Q: The target is the pre-rRNA-processing protein TSR2 homolog from Strongyloidea, with this sequence: MASETVYPQEWKQVVDRVIVSWSGYQLGVDFSSGGPETLAKDEWFKEVVAEYIFTARGLKAEDLEDWLNNVLYTEFNLILEDDSVYPTAVFFLEALGYV

The starting minibinder is: SEAAIEARVKKAAADVAERLKGASSEEKRALRKAFYAFGREVEAEDAEAGRNVLRKYSRLLAEGRLSASSSSSSSSSSSAGESMFEENKRRRQ

Co-folded model of the target and the binder:
Amino acid sequence: MASETVYPQEWKQVVDRVIVSWSGYQLGVDFSSGGPETLAKDEWFKEVVAEYIFTARGLKAEDLEDWLNNVLYTEFNLILEDDSVYPTAVFFLEALGYV
Amino acid sequence: SEAAIEARVKKAAADVAERLKGASSEEKRALRKAFYAFGREVEAEDAEAGRNVLRKYSRLLAEGRLSASSSSSSSSSSSAGESMFEENKRRRQ
Repeated sequence: MASETVYPQEWKQVVDRVIVSWSGYQLGVDFSSGGPETLAKDEWFKEVVAEYIFTARGLKAEDLEDWLNNVLYTEFNLILEDDSVYPTAVFFLEALGYV
Repeated sequence: SEAAIEARVKKAAADVAERLKGASSEEKRALRKAFYAFGREVEAEDAEAGRNVLRKYSRLLAEGRLSASSSSSSSSSSSAGESMFEENKRRRQ
């Protein structure tokens, strides 16, 4: 039943690479900002980002920025002050267009 | 009290939502950063109640532009204050 990855593996690989290269986010993971389960949250974050972006319709970069900030704040206790969330959201949406 | 915290957070979220109308991308980012800084102050006063209330209103504020994802708002009743990560972890069990 696996539900349910409604997204192709190619898209998941893109999402993983973007997140792994996202230095502000990775610094938060390195400091265990999400608490004792930070590493499990990191794996989950890659999955939920892939699913959300692939399945949302009409998603604009500002909307994705808002969603990412909410997840980072509520799950990782992480507020990125380097202004990287918006460019990362733009990059996800551009990359989605090539999958 | 949690009710007093909720009233403060609800008002702050509503003020941000109103100011987001017509705001530029940079202004929107600044408004959201200010809301998160306010949330840190609330959590410093009462970490558990503050976190629960802030999770609710932060999600509602973000969903104002993404409300087509209806299951998140419905699931708030099944796990008021529960994180998205914890909900997913239970489903994998």

A: All structures and effects on binding described here come from a prediction model, not from laboratory measurement.

Q: The first trial puts R29A and S58E into the binder. What happens?

A: The pair is expected to reduce affinity, so the starting design remains the parent sequence. There, Arg29 in helix 2 grazes the target's Glu65 and Tyr86, while Ser58 in helix 3 hydrogen-bonds to its Asn70. The variant cannot be placed reliably. Losing a positive charge and adding a negative one may both suit this acidic surface poorly.

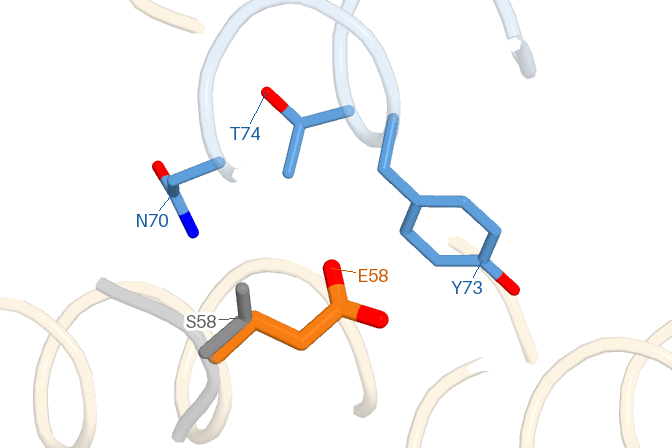
S58E beside target Asn70, Tyr73 and Thr74, with the old side chain gray, the new one orange and target residues blue. Throughout, dashed lines are the polar contacts of just the one model drawn; a bond that most other predictions lack is treated as absent in the text.

Q: What about N52R and L54M, both in helix 3?

A: The modelled interaction gets stronger, and this becomes the parent sequence. Position 52 makes no lasting contact either way. Leu54 only brushes the target's Tyr73, whereas the longer, flexible Met54 rests against it. The binder's Glu43 also gains a hydrogen bond to that tyrosine, and Ser58 closes against it. A better fit around Tyr73 is the likely reason, though neither mutation is tried alone.

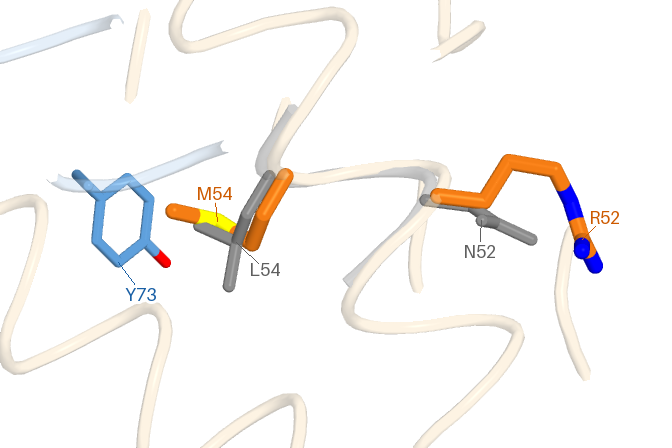
L54M and N52R, with target Tyr73.

Q: How does K33R fare in helix 2?

A: Predicted affinity is about the same, and the mutation is not kept. Lys33 forms a salt bridge with the target's Asp83, while Arg33 lies against its Glu81 instead. One contact seems to offset the other.

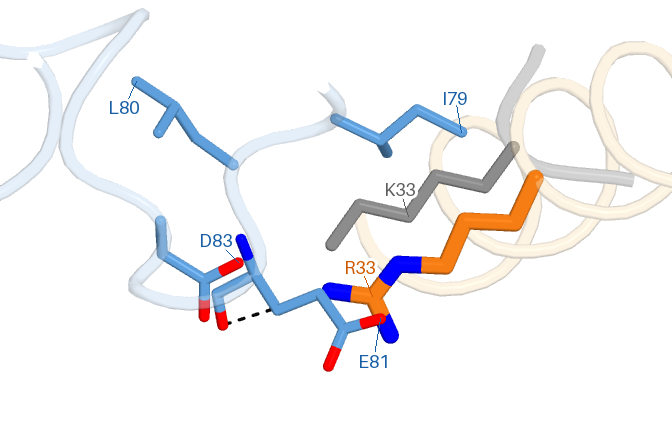
K33R near target Ile79, Leu80, Glu81 and Asp83.

Q: And R59K in helix 3 with R92H in helix 4?

A: The predictions show little difference, so the parent sequence stays. Binder residue 59 hydrogen-bonds to the target's Asn70 through its backbone, which lysine does just as arginine does. His92 gives up the salt bridge from Arg92 to the target's Glu47, suggesting that this link at the binder's tail is dispensable.

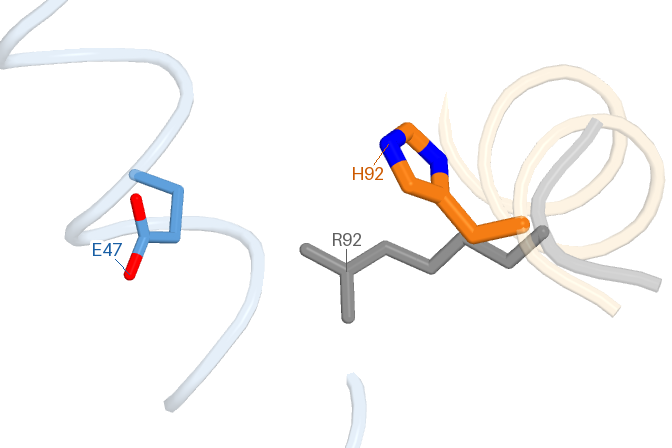
R92H and target Glu47.

Q: What do M84E and N88Y do to helix 4?

A: This variant is predicted to bind more weakly and is dropped. Met84 sits against the target's Trp44 and Val71, with a backbone hydrogen bond to its Glu75, and Asn88 also leans on Trp44. No dependable arrangement emerges for the variant. The new charge or the bulky ring could disturb that patch, but this trial cannot distinguish them.

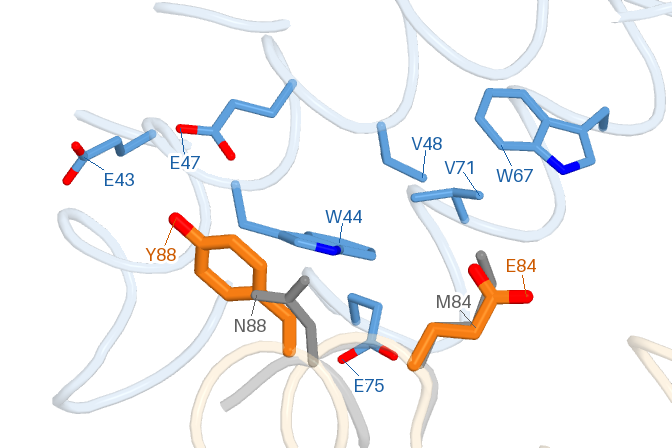
M84E and N88Y among target residues including Trp44, Val71 and Glu75.

Q: Next come R32A in helix 2 and S83T in the loop before helix 4.

A: They bring a large predicted loss and are discarded. Arg32 lies along the target's Asp66 and forms a salt bridge with it, and Ser83 hydrogen-bonds to its Glu75. The variant's placement is uncertain. Alanine cannot pair with a carboxylate, which is a plausible cause, although threonine keeps the hydroxyl and could still interfere through its extra methyl group.

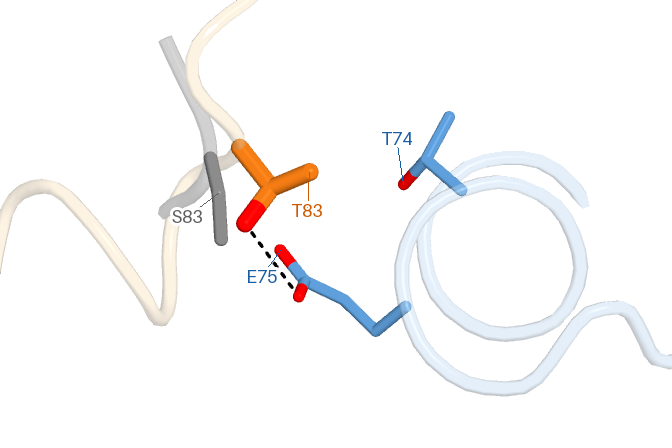
S83T next to target Thr74 and Glu75.

Q: What follows from G39I in helix 2 together with M84Y?

A: The modelled interaction gets much weaker, and neither is kept. Gly39 just reaches the target's Tyr73, and Met84 fits against its Trp44 and Val71. Both replacements are bulkier, so crowding is a reasonable guess, but there is no trustworthy complex in which to check it.

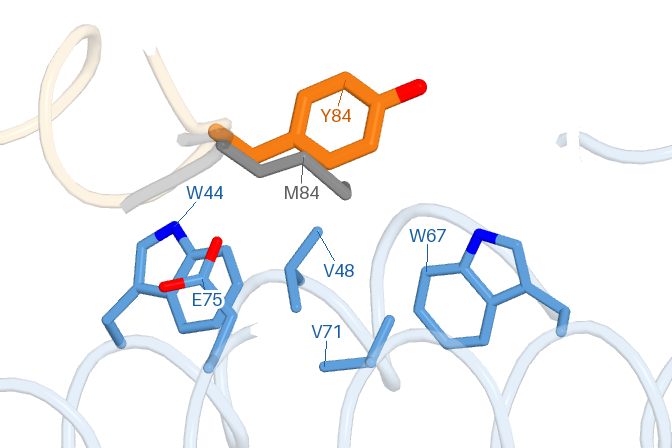
M84Y with target Trp44, Val48, Trp67, Val71 and Glu75.

Q: How about the neighbouring mutations R32K and K33Y?

A: Together they are expected to enhance affinity, and both enter the parent sequence. Lys32 preserves the contact and salt bridge with the target's Asp66. Tyr33 abandons the salt bridge to Asp83, but settles against Ile79 and Glu81 in a target loop and hydrogen-bonds to the backbone of Leu80. The binder's Arg40 also gains a hydrogen bond to Asn77 in that loop. The new contacts point to tyrosine, which offers both a broad ring and a hydroxyl, though it is not isolated here.

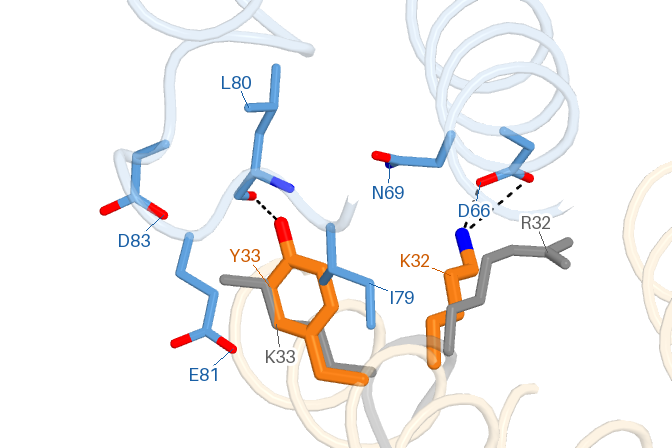
K33Y and R32K with target residues including Asp66, Ile79, Leu80 and Glu81.

Q: What is the effect of Y33I with E43D, both in helix 2?

A: A predicted loss, so the parent sequence is unchanged. Ile33 still touches the target's Ile79 but loses Glu81 and the hydrogen bond to Leu80. Asp43, a carbon shorter than glutamate, no longer hydrogen-bonds to the target's Tyr73. The binder's Arg40 also loses a hydrogen bond to Asn77, and Ser58 its contact with Tyr73. Both shorter side chains appear to lack the necessary reach.

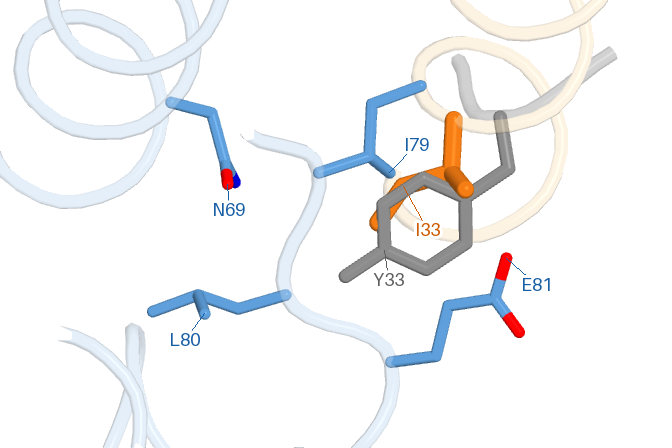
Y33I beside target Asn69, Ile79, Leu80 and Glu81.

Q: And R29D combined with K32R?

A: This design is predicted to bind far more weakly, and it is set aside with its position on the target unresolved. In the parent sequence, Arg29 forms a salt bridge with the target's Glu65, and Lys32 with its Asp66. Earlier designs accommodate Arg32, so suspicion falls on Asp29, which would turn attraction into repulsion.

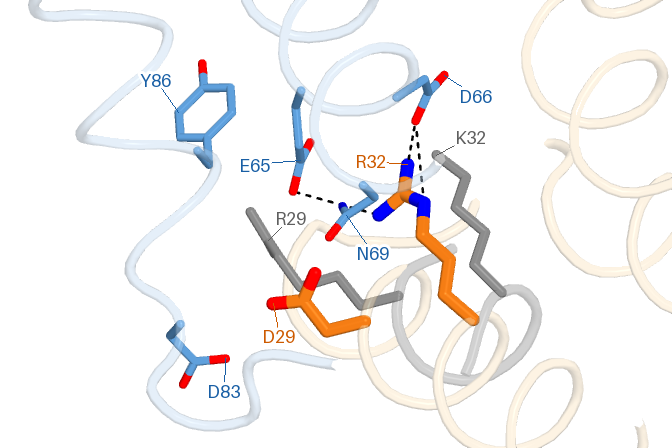
K32R and R29D near target residues including Glu65 and Asp66.

Q: What does F85Y do on its own in helix 4?

A: Expected affinity hardly moves, so Phe85 stays. Either ring nestles among the target's Glu37, Ala40, Lys41 and Trp44. Tyr85 adds a hydrogen bond to Glu37, and the binder's Tyr33 picks up contact and a hydrogen bond with the target's Asn69. The contacts do not explain why these additions bring no benefit.

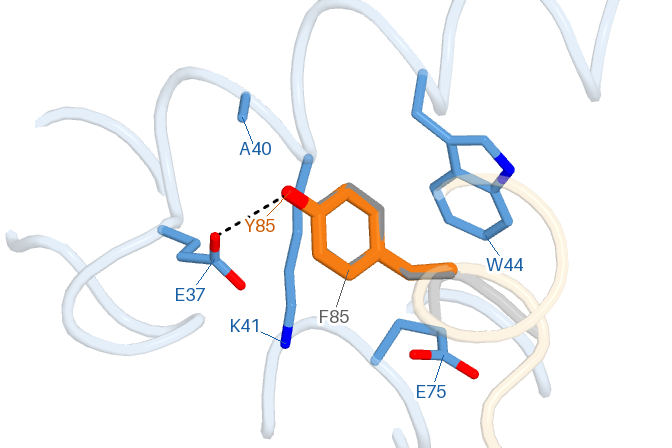
F85Y with target Glu37, Ala40, Lys41, Trp44 and Glu75.

Q: What if R29Q is paired with F85V?

A: The pair is expected to reduce affinity sharply and is not carried forward. Glutamine lacks the charge for Arg29's salt bridge to the target's Glu65, and valine offers much less surface than Phe85 does to the patch around its Trp44. The model finds no convincing placement, and either mutation could be responsible.

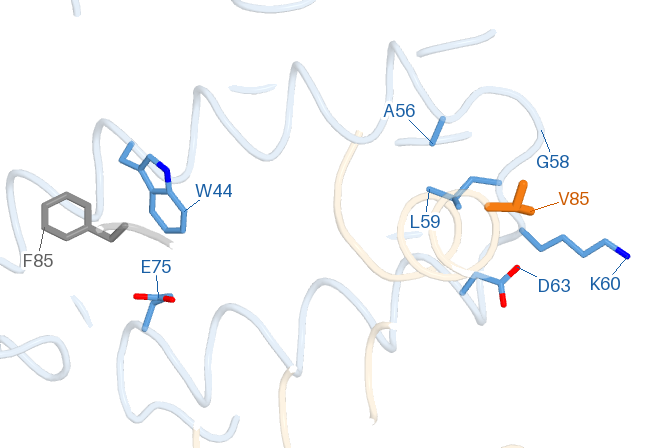
F85V, with the variant laid onto the earlier design's pose, and target residues including Trp44 and Glu75.

Q: Now R40E in helix 2, along with S83R?

A: The predicted loss is large, and the parent sequence stands. Arg40 hydrogen-bonds to the target's Asn77, including its backbone, and lies against Ile79, while Ser83 hydrogen-bonds to its Glu75. Glutamate cannot donate hydrogen bonds as arginine does, and Arg83 may be too big for serine's place. With no reliable complex, both explanations are tentative.

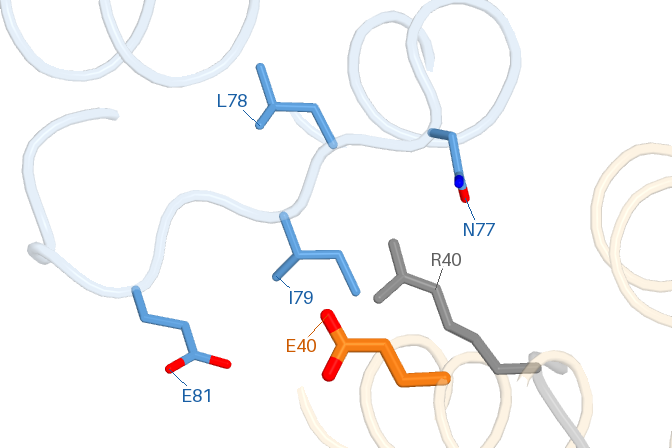
R40E by target Asn77, Leu78, Ile79 and Glu81.

Q: What comes of S25Q in helix 2 with M84E?

A: The variant is predicted to bind more tightly and becomes the parent sequence. Ser25 has no persistent partner by this stage, whereas the longer Gln25 reaches the target's Glu62. Glu84 retains methionine's contact with the target's Trp44 and the backbone hydrogen bond to Glu75. Elsewhere, the binder's Tyr33 gains contact and a hydrogen bond with Asn69, while Ser58 loses its bond to Asn70. Credit cannot be divided, but since Glu84 is tolerated here, N88Y looks the likelier problem in their earlier pairing.

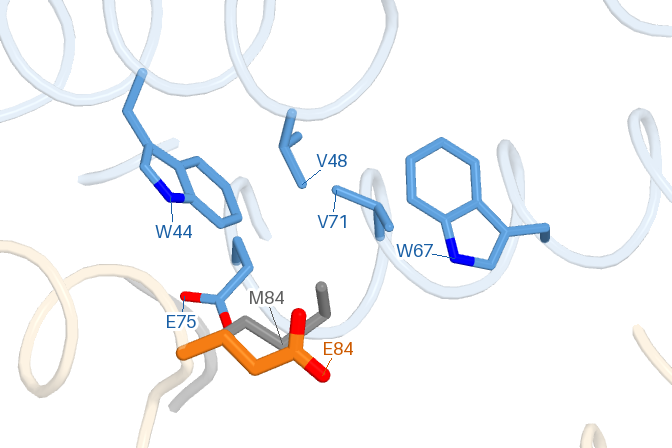
M84E with target Trp44, Val48, Trp67, Val71 and Glu75.

Q: How does K32R do alongside A62L in helix 3?

A: There is a predicted gain, and both are kept. Arg32 engages the target's Asp66 just as lysine does. Ala62 touches only its Asn70, while Leu62 extends to Asp66 and Trp67 as well. The larger nonpolar side chain probably fills spare room along that target helix, though arginine may contribute. The result also supports R29D as the trouble when it accompanies K32R.

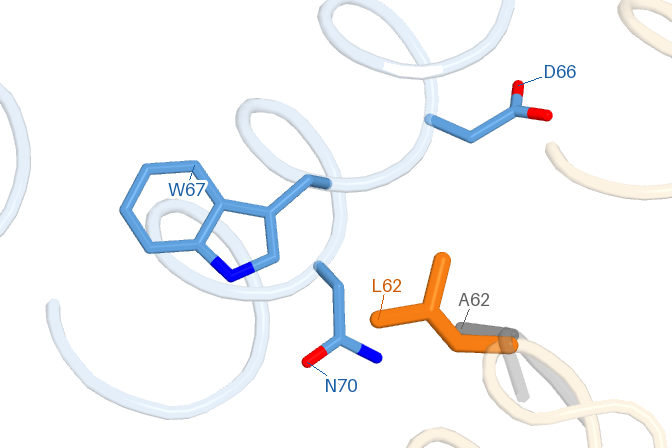
A62L against target Asp66, Trp67 and Asn70.

Q: What happens with F85G alone?

A: The modelled interaction becomes far weaker, so Phe85 is retained. Glycine keeps none of the ring's contacts with the target's Glu37, Ala40, Lys41 and Trp44. The hydrogen bonds from binder Glu84 to target Glu75 and from Tyr33 to Leu80 disappear too. Binder Arg55 gains a salt bridge to Glu75, and binder Glu86 moves away from the like-charged Glu37, but these evidently do not compensate. The ring seems to anchor helix 4, which glycine may also destabilize.

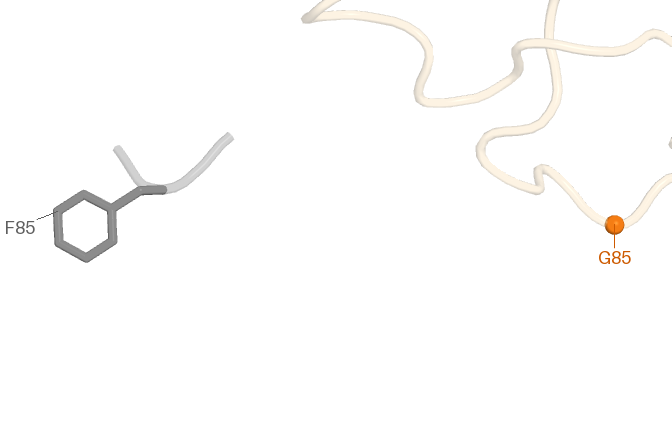
F85G, with the old binder laid onto the new pose and no target residue close enough to be drawn.

Q: And Y36Q in helix 2 with R55F in helix 3?

A: They are expected to reduce affinity greatly, and both are dropped. Tyr36 spans the target's Asn69, Tyr73 and Ile79, while Arg55 lies against its Thr74 and hydrogen-bonds to that residue's backbone. Glutamine lacks the broad ring, and phenylalanine's side chain cannot donate the bond. Either could matter, as the variant has no well-defined placement.

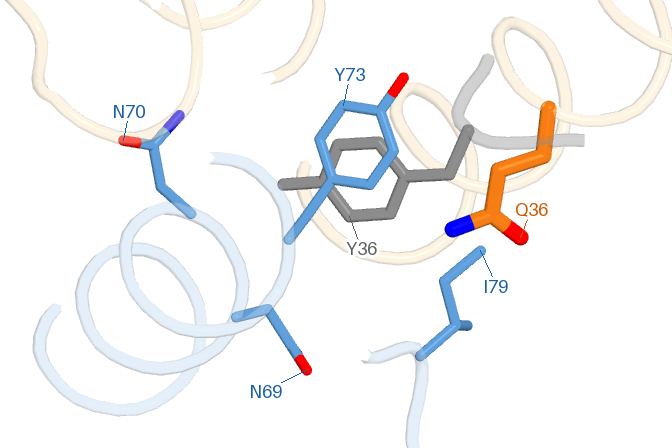
Y36Q, with the variant laid onto the earlier design's pose, near target Asn69, Asn70, Tyr73 and Ile79.

Q: What about A37R in helix 2?

A: It is predicted to bind more tightly, and the mutation is kept. Ala37 makes no regular contact, but Arg37 forms a salt bridge with Glu81 in the target loop. A long, positive side chain apparently reaches an acidic partner that alanine cannot.

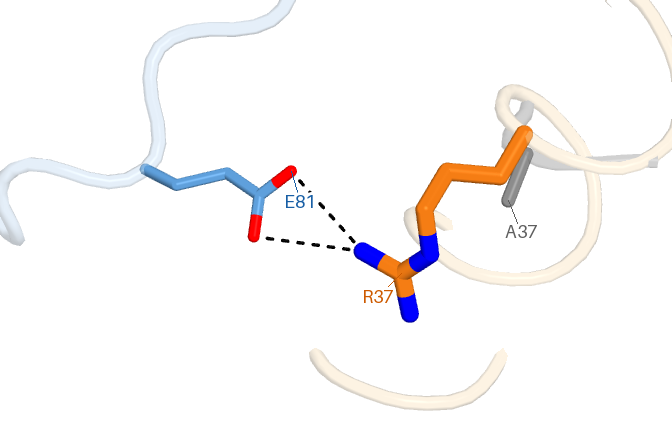
A37R and target Glu81.

Q: Which design comes out best overall?

A: The one from that last trial, which is predicted to bind far more tightly than the start and has a confidently modelled interface. It carries S25Q, K33Y, A37R, N52R, L54M, A62L and M84E, with position 32 back at arginine.

Its sequence is: SEAAIEARVKKAAADVAERLKGASQEEKRALRYAFYRFGREVEAEDAEAGRRVMRKYSRLLLEGRLSASSSSSSSSSSSAGESEFEENKRRRQ

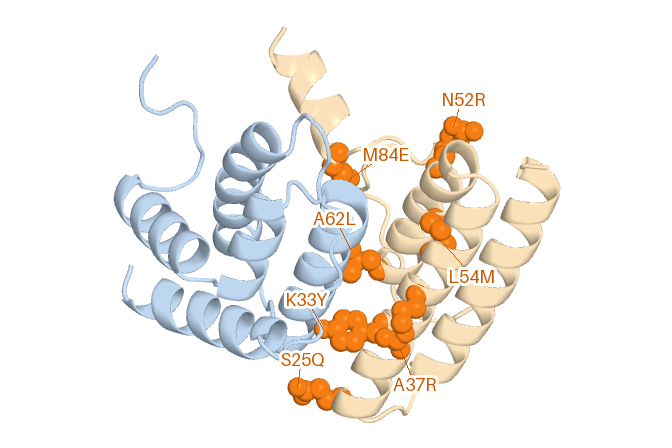
The whole final complex, with the target pale blue, the binder pale orange and side chains that differ from the start as orange spheres.

Q: What does this target want from a binder?

A: The predictions favor positive side chains along helix 2, facing the target's acidic residues: Arg29 for Glu65, arginine or lysine at 32 for Asp66, and Arg37 for Glu81. On the same helix, they favor the rings of Tyr33 and Tyr36 against the target's Asn69 and Ile79, and side chains long enough to hydrogen-bond, with Arg40 reaching Asn77 and Glu43 reaching Tyr73.

On helix 3, the favored design has nonpolar Met54 against the target's Tyr73, Leu62 by its Trp67, and Arg55 bonding to the backbone of Thr74. Further along, it keeps the small Ser83 by the target's Glu75 and an aromatic ring at 85 beside Trp44, where phenylalanine and tyrosine do about equally well. Position 84 accepts methionine or glutamate, and the salt bridge from 92 appears optional.

The predictions argue against acidic residues at binder positions 29, 40 and 58, extra bulk at 39, 83 and 88, tyrosine at 84, and loss of the charge at 32 or the rings at 33 and 36. Those warnings come from paired mutations, so they are less certain than the clearest one, which is to avoid stripping the ring from position 85.